Client: The target is a PEBP family protein from Candidatus Berkelbacteria, with this sequence: MKLVSSDFQNNGELPAKFTCDGEGIWPNLQWSEFPAETKSFTFYLYDPDAPSGNFIHWFLINIPKEIVEIKSDEKPTCDELSNSSGKVGWYPPCPPSGKHRYVFEIFALSVEKLNISEIKNKTDLSSYILDSAQIIGLYQRK

The starting nanobody, numbered sequentially along its chain, is: QVQLVESGGGLVQAGGSLRLSCAASGSISDFIMMGWYRQAPGKQRELVAAIFSFGATDYADSVKGRFTLSRDNAKNTVYLQMNSLKPEDTAVYYCNVALKGSYWGQGTQVTVSS

Here is the predicted structure of the unmutated complex.
């Protein structure tokens, strides 16, 4: 499985437009080379370098198997779960200090639909995961 | 548009206290992060204290236990209480609000004499 962006390179700089220092929108993400058995996708953005550890910025489930792209600033067909702020949706990268890793991760799942009330984090998905891929953007506030 | 005005800086002896204020002109209710940064002569700007919209805080190690960030939503104002001040705290202090774009004050000078 592969995950790429037209907006940044893996382990490259995440442009400020995708952060609290810019427009605060999400970047383009495209995935491919997933198992034929795939029935849905789950998407996850997290910051392992956050002061609280593993801060979840964006958590999407039930992405239809036909969807292979998240377009920048366009909400995909999916169910959005709570981020670590306690609100549903996208929480822009906003590292208070230092250069943080922003890990964008896609999971190919063996099930078509997850029960929203039963899923709190990516560990709850482990039995359904067929394949995964990630891309990492690096950002430091200037 | 948000404009930020800092106040409360000045000259103080080591061991003293100051309270910085940052008043916002405009709505900051949808902020992502707000706080204080400082820049000493010849150094890069560094974090002092930040608060996120969900209530978590982050302090520079050099100020933990001495500085406290707080906010007054009714006055649209964020504060930095600085206690047990040291000469190395001497810097220009900048207020920052991140709100789909970053807003900075003009800065207030804090000078701590030995």
């Amino acid at each position: 499985m592969k995950l790429v962006s037209s907006d940044f390179q893996n382990n490259g700089e995440l442009p400020a437009k995708f952060t609290c220092d810019g427009e605060g929108i999400w970047p383009n993400l495209q995935w491919s080379e997933f198992p034929a058995e795939t029935k849905s996708f789950t998407f996850y953005l997290y910051d392992p370098d956050a002061p609280s550890g593993n801060f979840i910025h964006w958590f999407l489930i039930n992405i239809p198997k036909e969807i292979v792209e998240i377009k920048s600033d366009e909400k995909p067909t999916c169910d959005e779960l709570s981020n670590s702020s306690g609100k549903v949706g996208w929480y822009p990268p906003c590292p208070p200090s230092g250069k943080h890793r922003y890990v964008f991760e896609i999971f190919a799942l063996s099930v078509e639909k997850l029960n929203i009330s039963e899923i709190k984090n990516k560990t709850d998905l482990s039995s359904y995961i067929l394949d995964s891929a990630q891309i990492i953007g690096l950002y430091q506030r200037k | 548009q948000v404009q930020l005005v800092e106040s409360g800086g000045g000259l103080v002896q080591a061991g003293g206290s100051l309270r910085l204020s940052c008043a916002a002109s405009g709505s900051i209710s949808d902020f992502i992060m707000m706080g204080w940064y400082r820049q000493a002569p010849g150094k890069q700007r560094e974090l002092v204290a930040a608060i996120f919209s969900f209530g978590a805080t982050d302090y520079a190690d050099s100020v933990k236990g001495r500085f406290t960030l707080s906010r007054d939503n009714a006055k649209n104002t964020v504060y930095l209480q600085m206690n047990s001040l040291k000469p190395e705290d001497t810097a220009v202090y900048y207020c920052n609000v991140a709100l789909k774009g970053s807003y900075w004050g003009q800065g207030t000078q804090v000078t701590v004499s030995s």

Consultant: Every structure and binding outcome here is a computer prediction, not a measurement.

Client: What does I32Y do in the binder's CDR1?

Consultant: Predicted affinity rises, making this the best design so far. Ile32 rests against the target's Cys20, Tyr91, Pro92 and Cys94, with a backbone hydrogen bond to Tyr91. Tyr32 keeps all but the Cys94 contact, while binder Ser53 loses its hydrogen bond to Tyr91. A ring may suit this tyrosine and proline surface, but the contacts alone don't explain the gain.

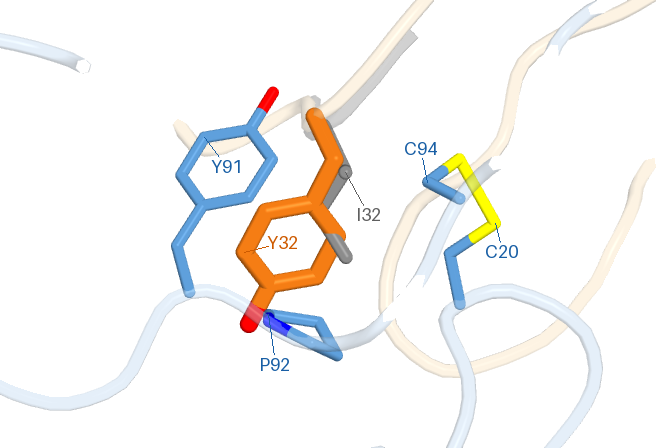
I32Y beside target Cys20, Tyr91, Pro92 and Cys94, with the old side chain gray, the new one orange and target residues blue. Only one of the repeated predictions is pictured each time, with dashes for its possible hydrogen bonds; a bond that most other predictions lack is treated as absent in the text.

Client: With Tyr32 kept, what about A98Y in CDR3?

Consultant: Predicted affinity falls sharply, so Ala98 stays. Its small side chain sits against target Cys20. Tyrosine may be too large for that space, but this design has no reliably modelled binding arrangement from which to read new contacts.

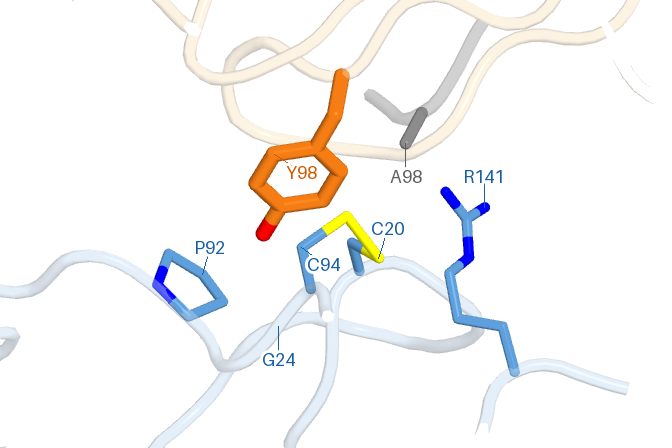
A98Y with target Cys20, Gly24, Pro92, Cys94 and Arg141.

Client: How does M33L/L99S fare?

Consultant: It outperforms the best design so far in silico, and both substitutions carry forward. In CDR1, Met33 touches the target's Cys94, Pro96 and Arg141, whereas Leu33 keeps to Cys94 and Pro96. Position 99 in CDR3 only grazes target Cys20 as either residue. Binder Ser53 also regains its hydrogen bond to target Tyr91. Leucine may fit the nonpolar patch more neatly, though neither substitution can be credited separately.

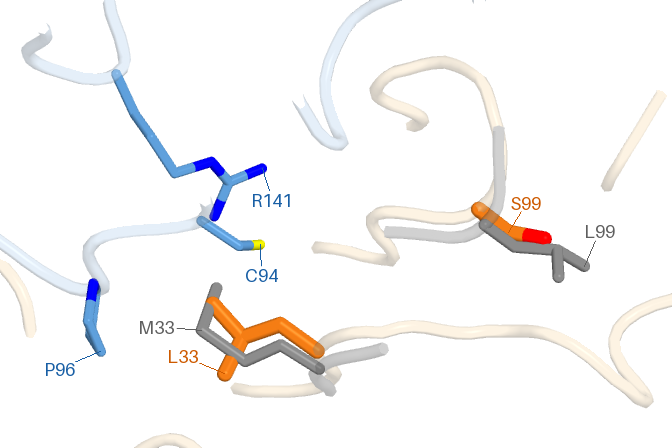
M33L/L99S with target Cys94, Pro96 and Arg141.

Client: What happens with L33V/A98S?

Consultant: This design underperforms badly in silico and is dropped. The shorter Val33 still reaches target Cys94 but loses Pro96. Ser98 keeps alanine's contact with target Cys20 and adds hydrogen bonds to Asp21 and Arg141. Lost packing could be the cost, or the new bonds may not repay stripping water from serine's hydroxyl.

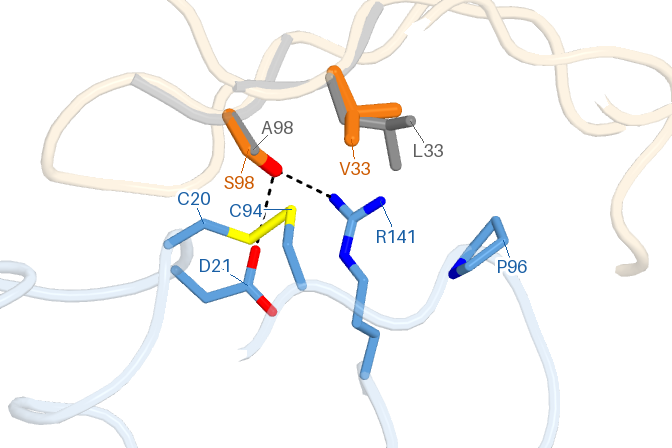
L33V/A98S with target Cys20, Asp21, Cys94, Pro96 and Arg141.

Client: And D58N/G101S?

Consultant: Predicted affinity falls a long way, and neither is kept. In CDR2, Asp58 lies against target Pro51 and Pro96, which Asn58 only brushes. In CDR3, Gly101 makes backbone hydrogen bonds with target Cys20 and Gly22, while Ser101 bonds only to the Gly22 backbone.

Binder Tyr32 also loses target Cys20 and its bond to Tyr91, and binder Leu33 loses Pro96. New contacts, including a salt bridge from binder Asp30 to target Lys87, don't compensate. Replacing a flexible glycine may shift the loop, but either substitution could be responsible.

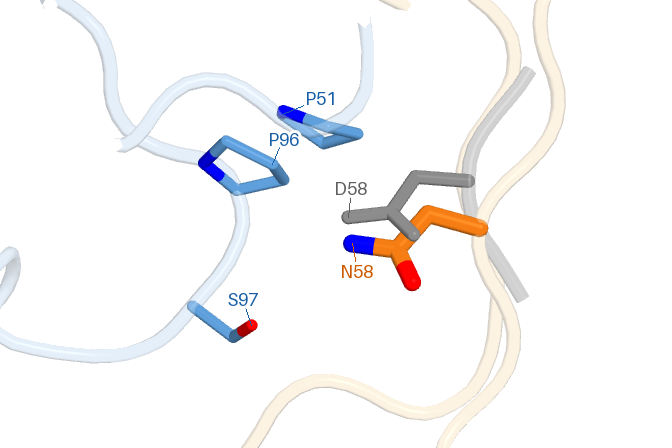
D58N with target Pro51, Pro96 and Ser97.

Client: What comes of Y32I/A98G?

Consultant: Predicted affinity is essentially unchanged, so the best design so far stands. Ile32 recovers the contact with target Cys94, while Gly98 largely gives up alanine's packing against Cys20. The backbones of binder Ser99 and Lys100 gain bonds to that cysteine, and binder Phe52 meets target Tyr91, but binder Tyr37 loses its bond to target Arg141. These gains and losses may cancel.

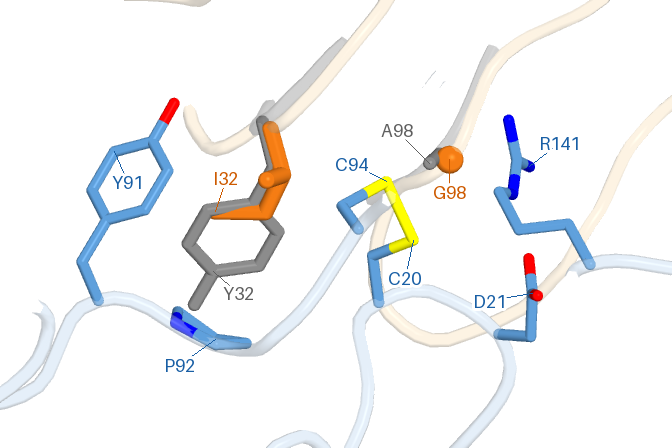
Y32I/A98G with target Cys20, Asp21, Tyr91, Pro92, Cys94 and Arg141.

Client: How about L33V/N96L?

Consultant: There is a large fall in predicted affinity, and the pair is set aside. Val33 again loses target Pro96. In CDR3, Asn96 hydrogen-bonds to target Arg141, whereas Leu96 can only lean on it. Binder Ser102 loses its bond to that arginine too, and Ser53 its bond to target Tyr91, although Tyr32 gains target Cys94. The charged arginine probably prefers polar partners, but valine may share the blame.

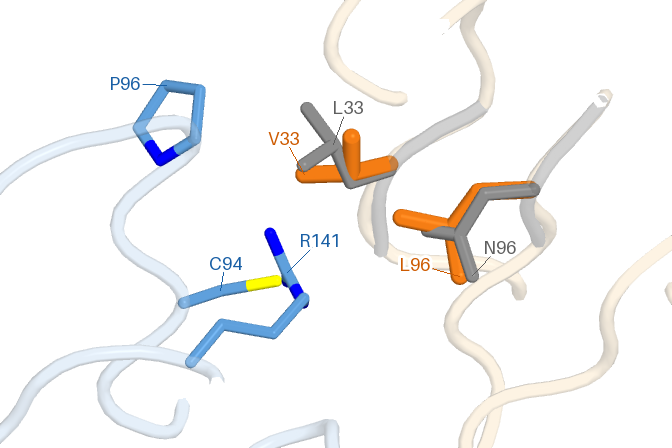
L33V/N96L with target Cys94, Pro96 and Arg141.

Client: What does S53D do in CDR2?

Consultant: It raises predicted affinity and becomes the best design so far. Ser53 hydrogen-bonds to target Tyr91, and Asp53 keeps that bond while also packing against the tyrosine. Its longer side chain, ending in a good hydrogen-bond acceptor, plausibly engages Tyr91 more fully.

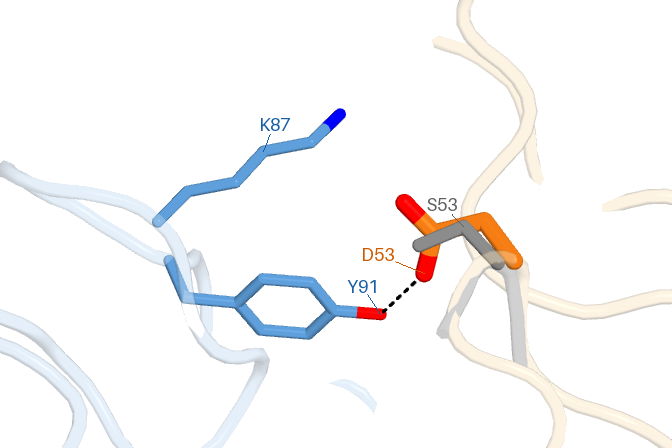
S53D with target Lys87 and Tyr91.

Client: With Asp53 in place, what about F54E next door?

Consultant: Predicted affinity falls steeply, so Phe54 is retained. Its ring lies against the target's Phe55, Ser85 and Tyr91, and Glu54 keeps only Ser85. A charged carboxylate is probably a poor replacement for a ring among aromatic neighbors.

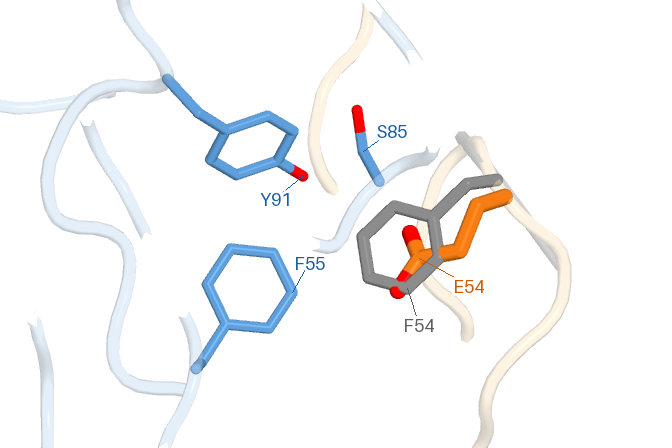
F54E with target Phe55, Ser85 and Tyr91.

Client: How does A98F compare?

Consultant: It underperforms by a wide margin in silico and is not kept. Phe98 extends beyond alanine's contact with target Cys20 to Gly24 and Pro92, and binder Ser102 gains a bond to the Cys20 backbone. However, binder Tyr32, Leu33 and Asp58 lose target Cys20, Pro96 and Pro51, respectively. Taken with A98Y, this suggests that a ring here pushes other parts of the interface out of place.

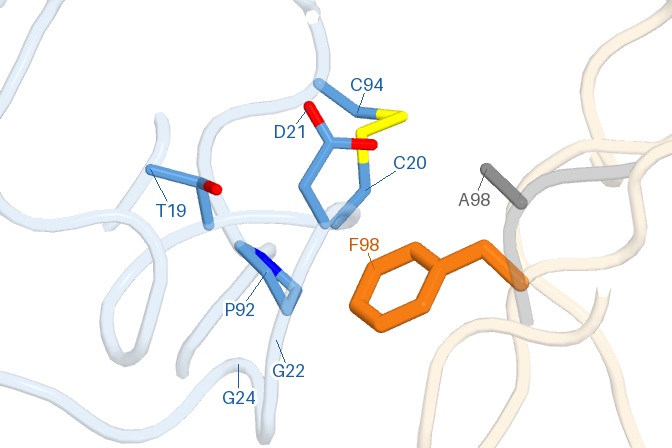
A98F with target Cys20, Gly24, Pro92 and their neighbors.

Client: What is the result of D53T/S102A?

Consultant: Predicted affinity falls markedly, and both are discarded. Thr53 hardly reaches target Tyr91, losing aspartate's hydrogen bond and packing. In CDR3, Ala102 still touches target Asp21 but lacks the hydroxyl with which Ser102 can bond to Arg141. Each substitution removes a polar interaction, so both may contribute.

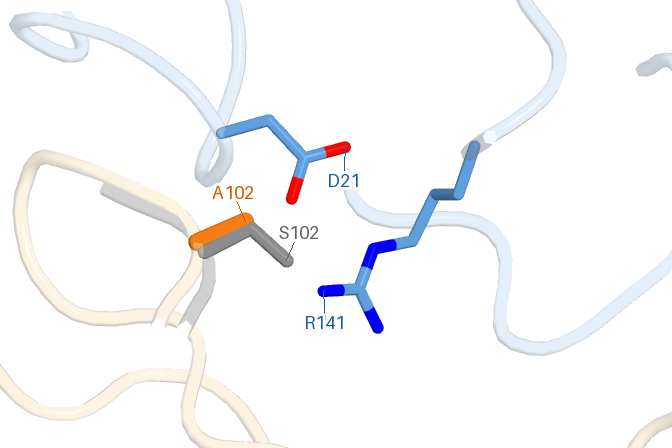
S102A with target Asp21 and Arg141.

Client: And Y32W/F54L?

Consultant: In silico, it heavily underperforms the best design so far, which stays. Trp32 preserves tyrosine's contacts and adds target Gly24, and the binder's framework Arg45 gains a bond to the backbone of target Lys142. But Leu54 leaves target Phe55 and Tyr91, touching Ser85 and Lys87, and binder Asp53 no longer packs against Tyr91. Lost aromatic packing is a likely cause, with tryptophan's own effect unresolved.

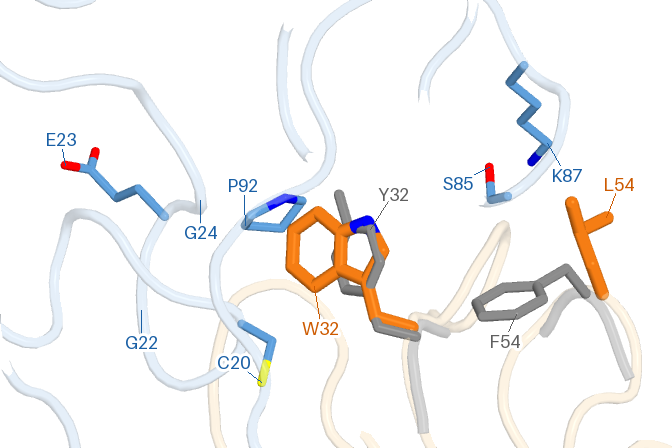
Y32W/F54L with target Cys20, Gly24, Ser85, Lys87, Pro92 and their neighbors.

Client: What does F54Q give?

Consultant: A large fall in predicted affinity, so it is dropped. Gln54 only skims the target's Phe55, Ser85 and Tyr91, where phenylalanine sits closely, and binder Tyr32 loses its backbone bond to Tyr91. Glutamine is neutral, which suggests that charge alone doesn't explain the glutamate result.

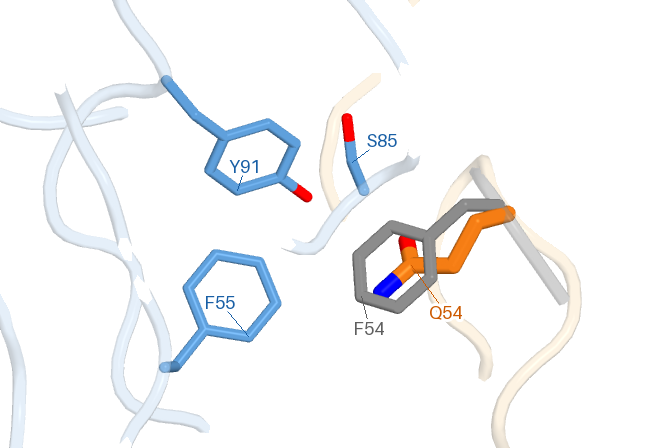
F54Q with target Phe55, Ser85 and Tyr91.

Client: What about F54L by itself?

Consultant: It also underperforms severely in silico, leaving Phe54 in place. Leu54 holds on to target Ser85 but loses Phe55 and Tyr91. Being hydrophobic is apparently not enough, and the reach and flat face of the ring seem to matter.

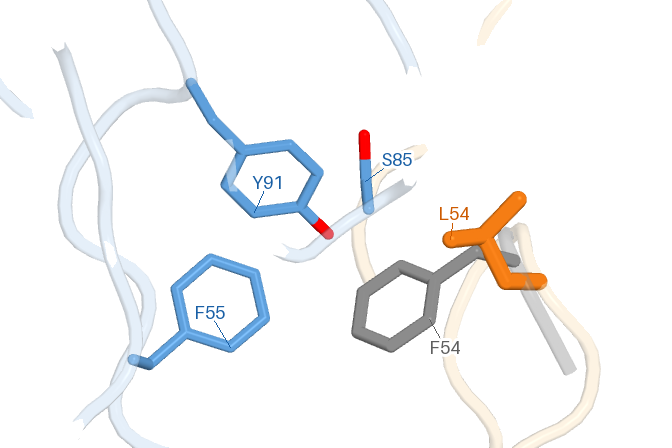
F54L with target Phe55, Ser85 and Tyr91.

Client: How does F54D do?

Consultant: Predicted affinity falls far below that of the best design so far, which is retained. Of phenylalanine's target partners, Asp54 keeps only Ser85. Aspartate helps at binder position 53, but here it presumably cannot supply the broad surface that target Phe55 and Tyr91 favor.

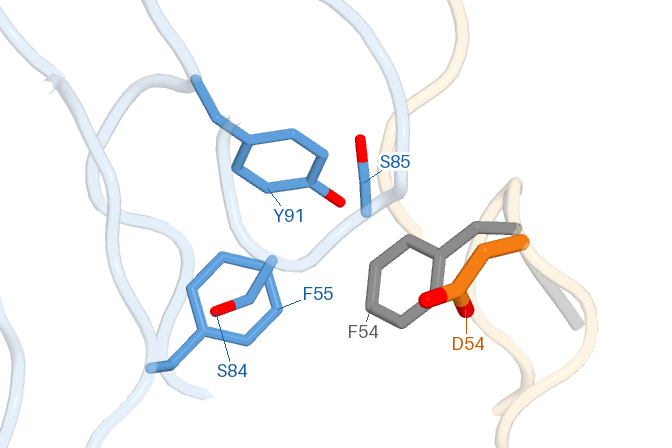
F54D with target Phe55, Ser84, Ser85 and Tyr91.

Client: What happens with Y32K/D53S?

Consultant: The pair greatly underperforms in silico and is not adopted. Lys32 keeps tyrosine's contacts with target Cys20, Tyr91 and Pro92, including the backbone bond. Ser53 still bonds to Tyr91 but loses aspartate's packing, undoing an earlier gain. The contacts hardly account for so large a drop, though a flexible, charged lysine may suit this mostly nonpolar patch poorly.

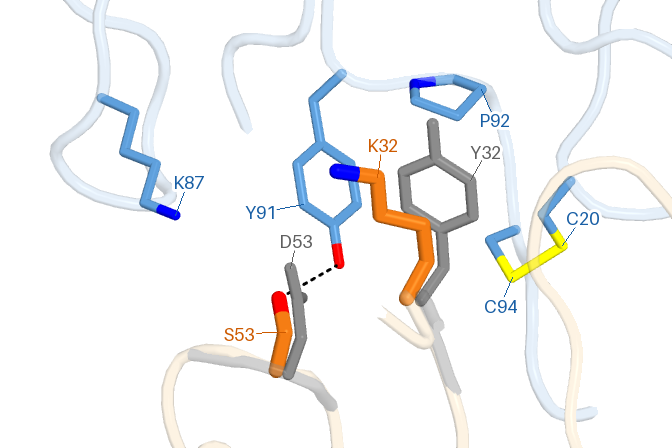
Y32K/D53S with target Cys20, Lys87, Tyr91, Pro92 and Cys94.

Client: And F54L/S102D?

Consultant: Predicted affinity falls sharply, and neither carries forward. Leu54 touches target Ser85 and Gly86, again losing Phe55 and Tyr91. Asp102 replaces serine's hydrogen bond to target Arg141 with a salt bridge, but puts its negative charge beside target Asp21. Since F54L is very costly alone, this shows only that Asp102 doesn't rescue it.

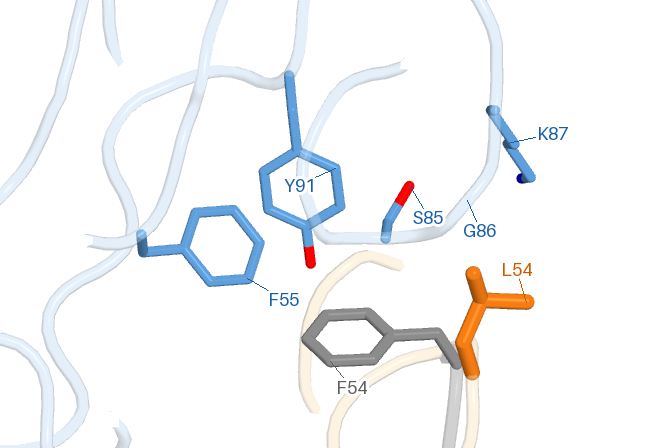
F54L with target Phe55, Ser85, Gly86, Lys87 and Tyr91.

Client: Which design is best overall?

Consultant: The one carrying I32Y/M33L/S53D/L99S. Its predicted affinity is far above the starting nanobody's, and its interface is modelled with confidence. Its sequence is: QVQLVESGGGLVQAGGSLRLSCAASGSISDFYLMGWYRQAPGKQRELVAAIFDFGATDYADSVKGRFTLSRDNAKNTVYLQMNSLKPEDTAVYYCNVASKGSYWGQGTQVTVSS

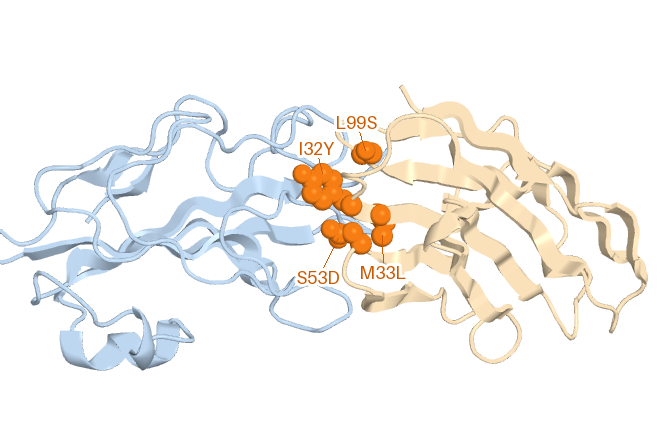
The whole final complex, with the target pale blue, the binder pale orange and the side chains that differ from the start as orange spheres.

Client: What does this target want from a binder?

Consultant: The predictions favor close packing around target Tyr91. The clearest preference is for binder Phe54, whose ring meets target Phe55, Ser85 and Tyr91. Binder Asp53 adds a hydrogen bond and packing to that tyrosine, and Tyr32 covers it along with target Cys20 and Pro92.

Around target Pro96, the favored design places Leu33, Phe52, Asp58 and framework Leu47, while framework Tyr37 bonds to the proline's backbone. Positions 37, 47 and 52 are never varied, so their importance is inferred from contacts alone. Target Arg141 takes hydrogen bonds from the neutral, polar Tyr37, Asn96 and Ser102. Beside target Cys20, the predictions favor a small residue at binder position 98, with Lys100 and Gly101 bonding through their backbones.

They argue against a bulky ring at 98, and against leucine, glutamine or an acid at 54. Lys32, Val33, Thr53, Asn58, Leu96, Ser101 and Ala102 also call for caution, although each appears only in paired substitutions. Throughout, the predictions favor preserving the aromatic and proline packing over trading it for extra hydrogen bonds or salt bridges.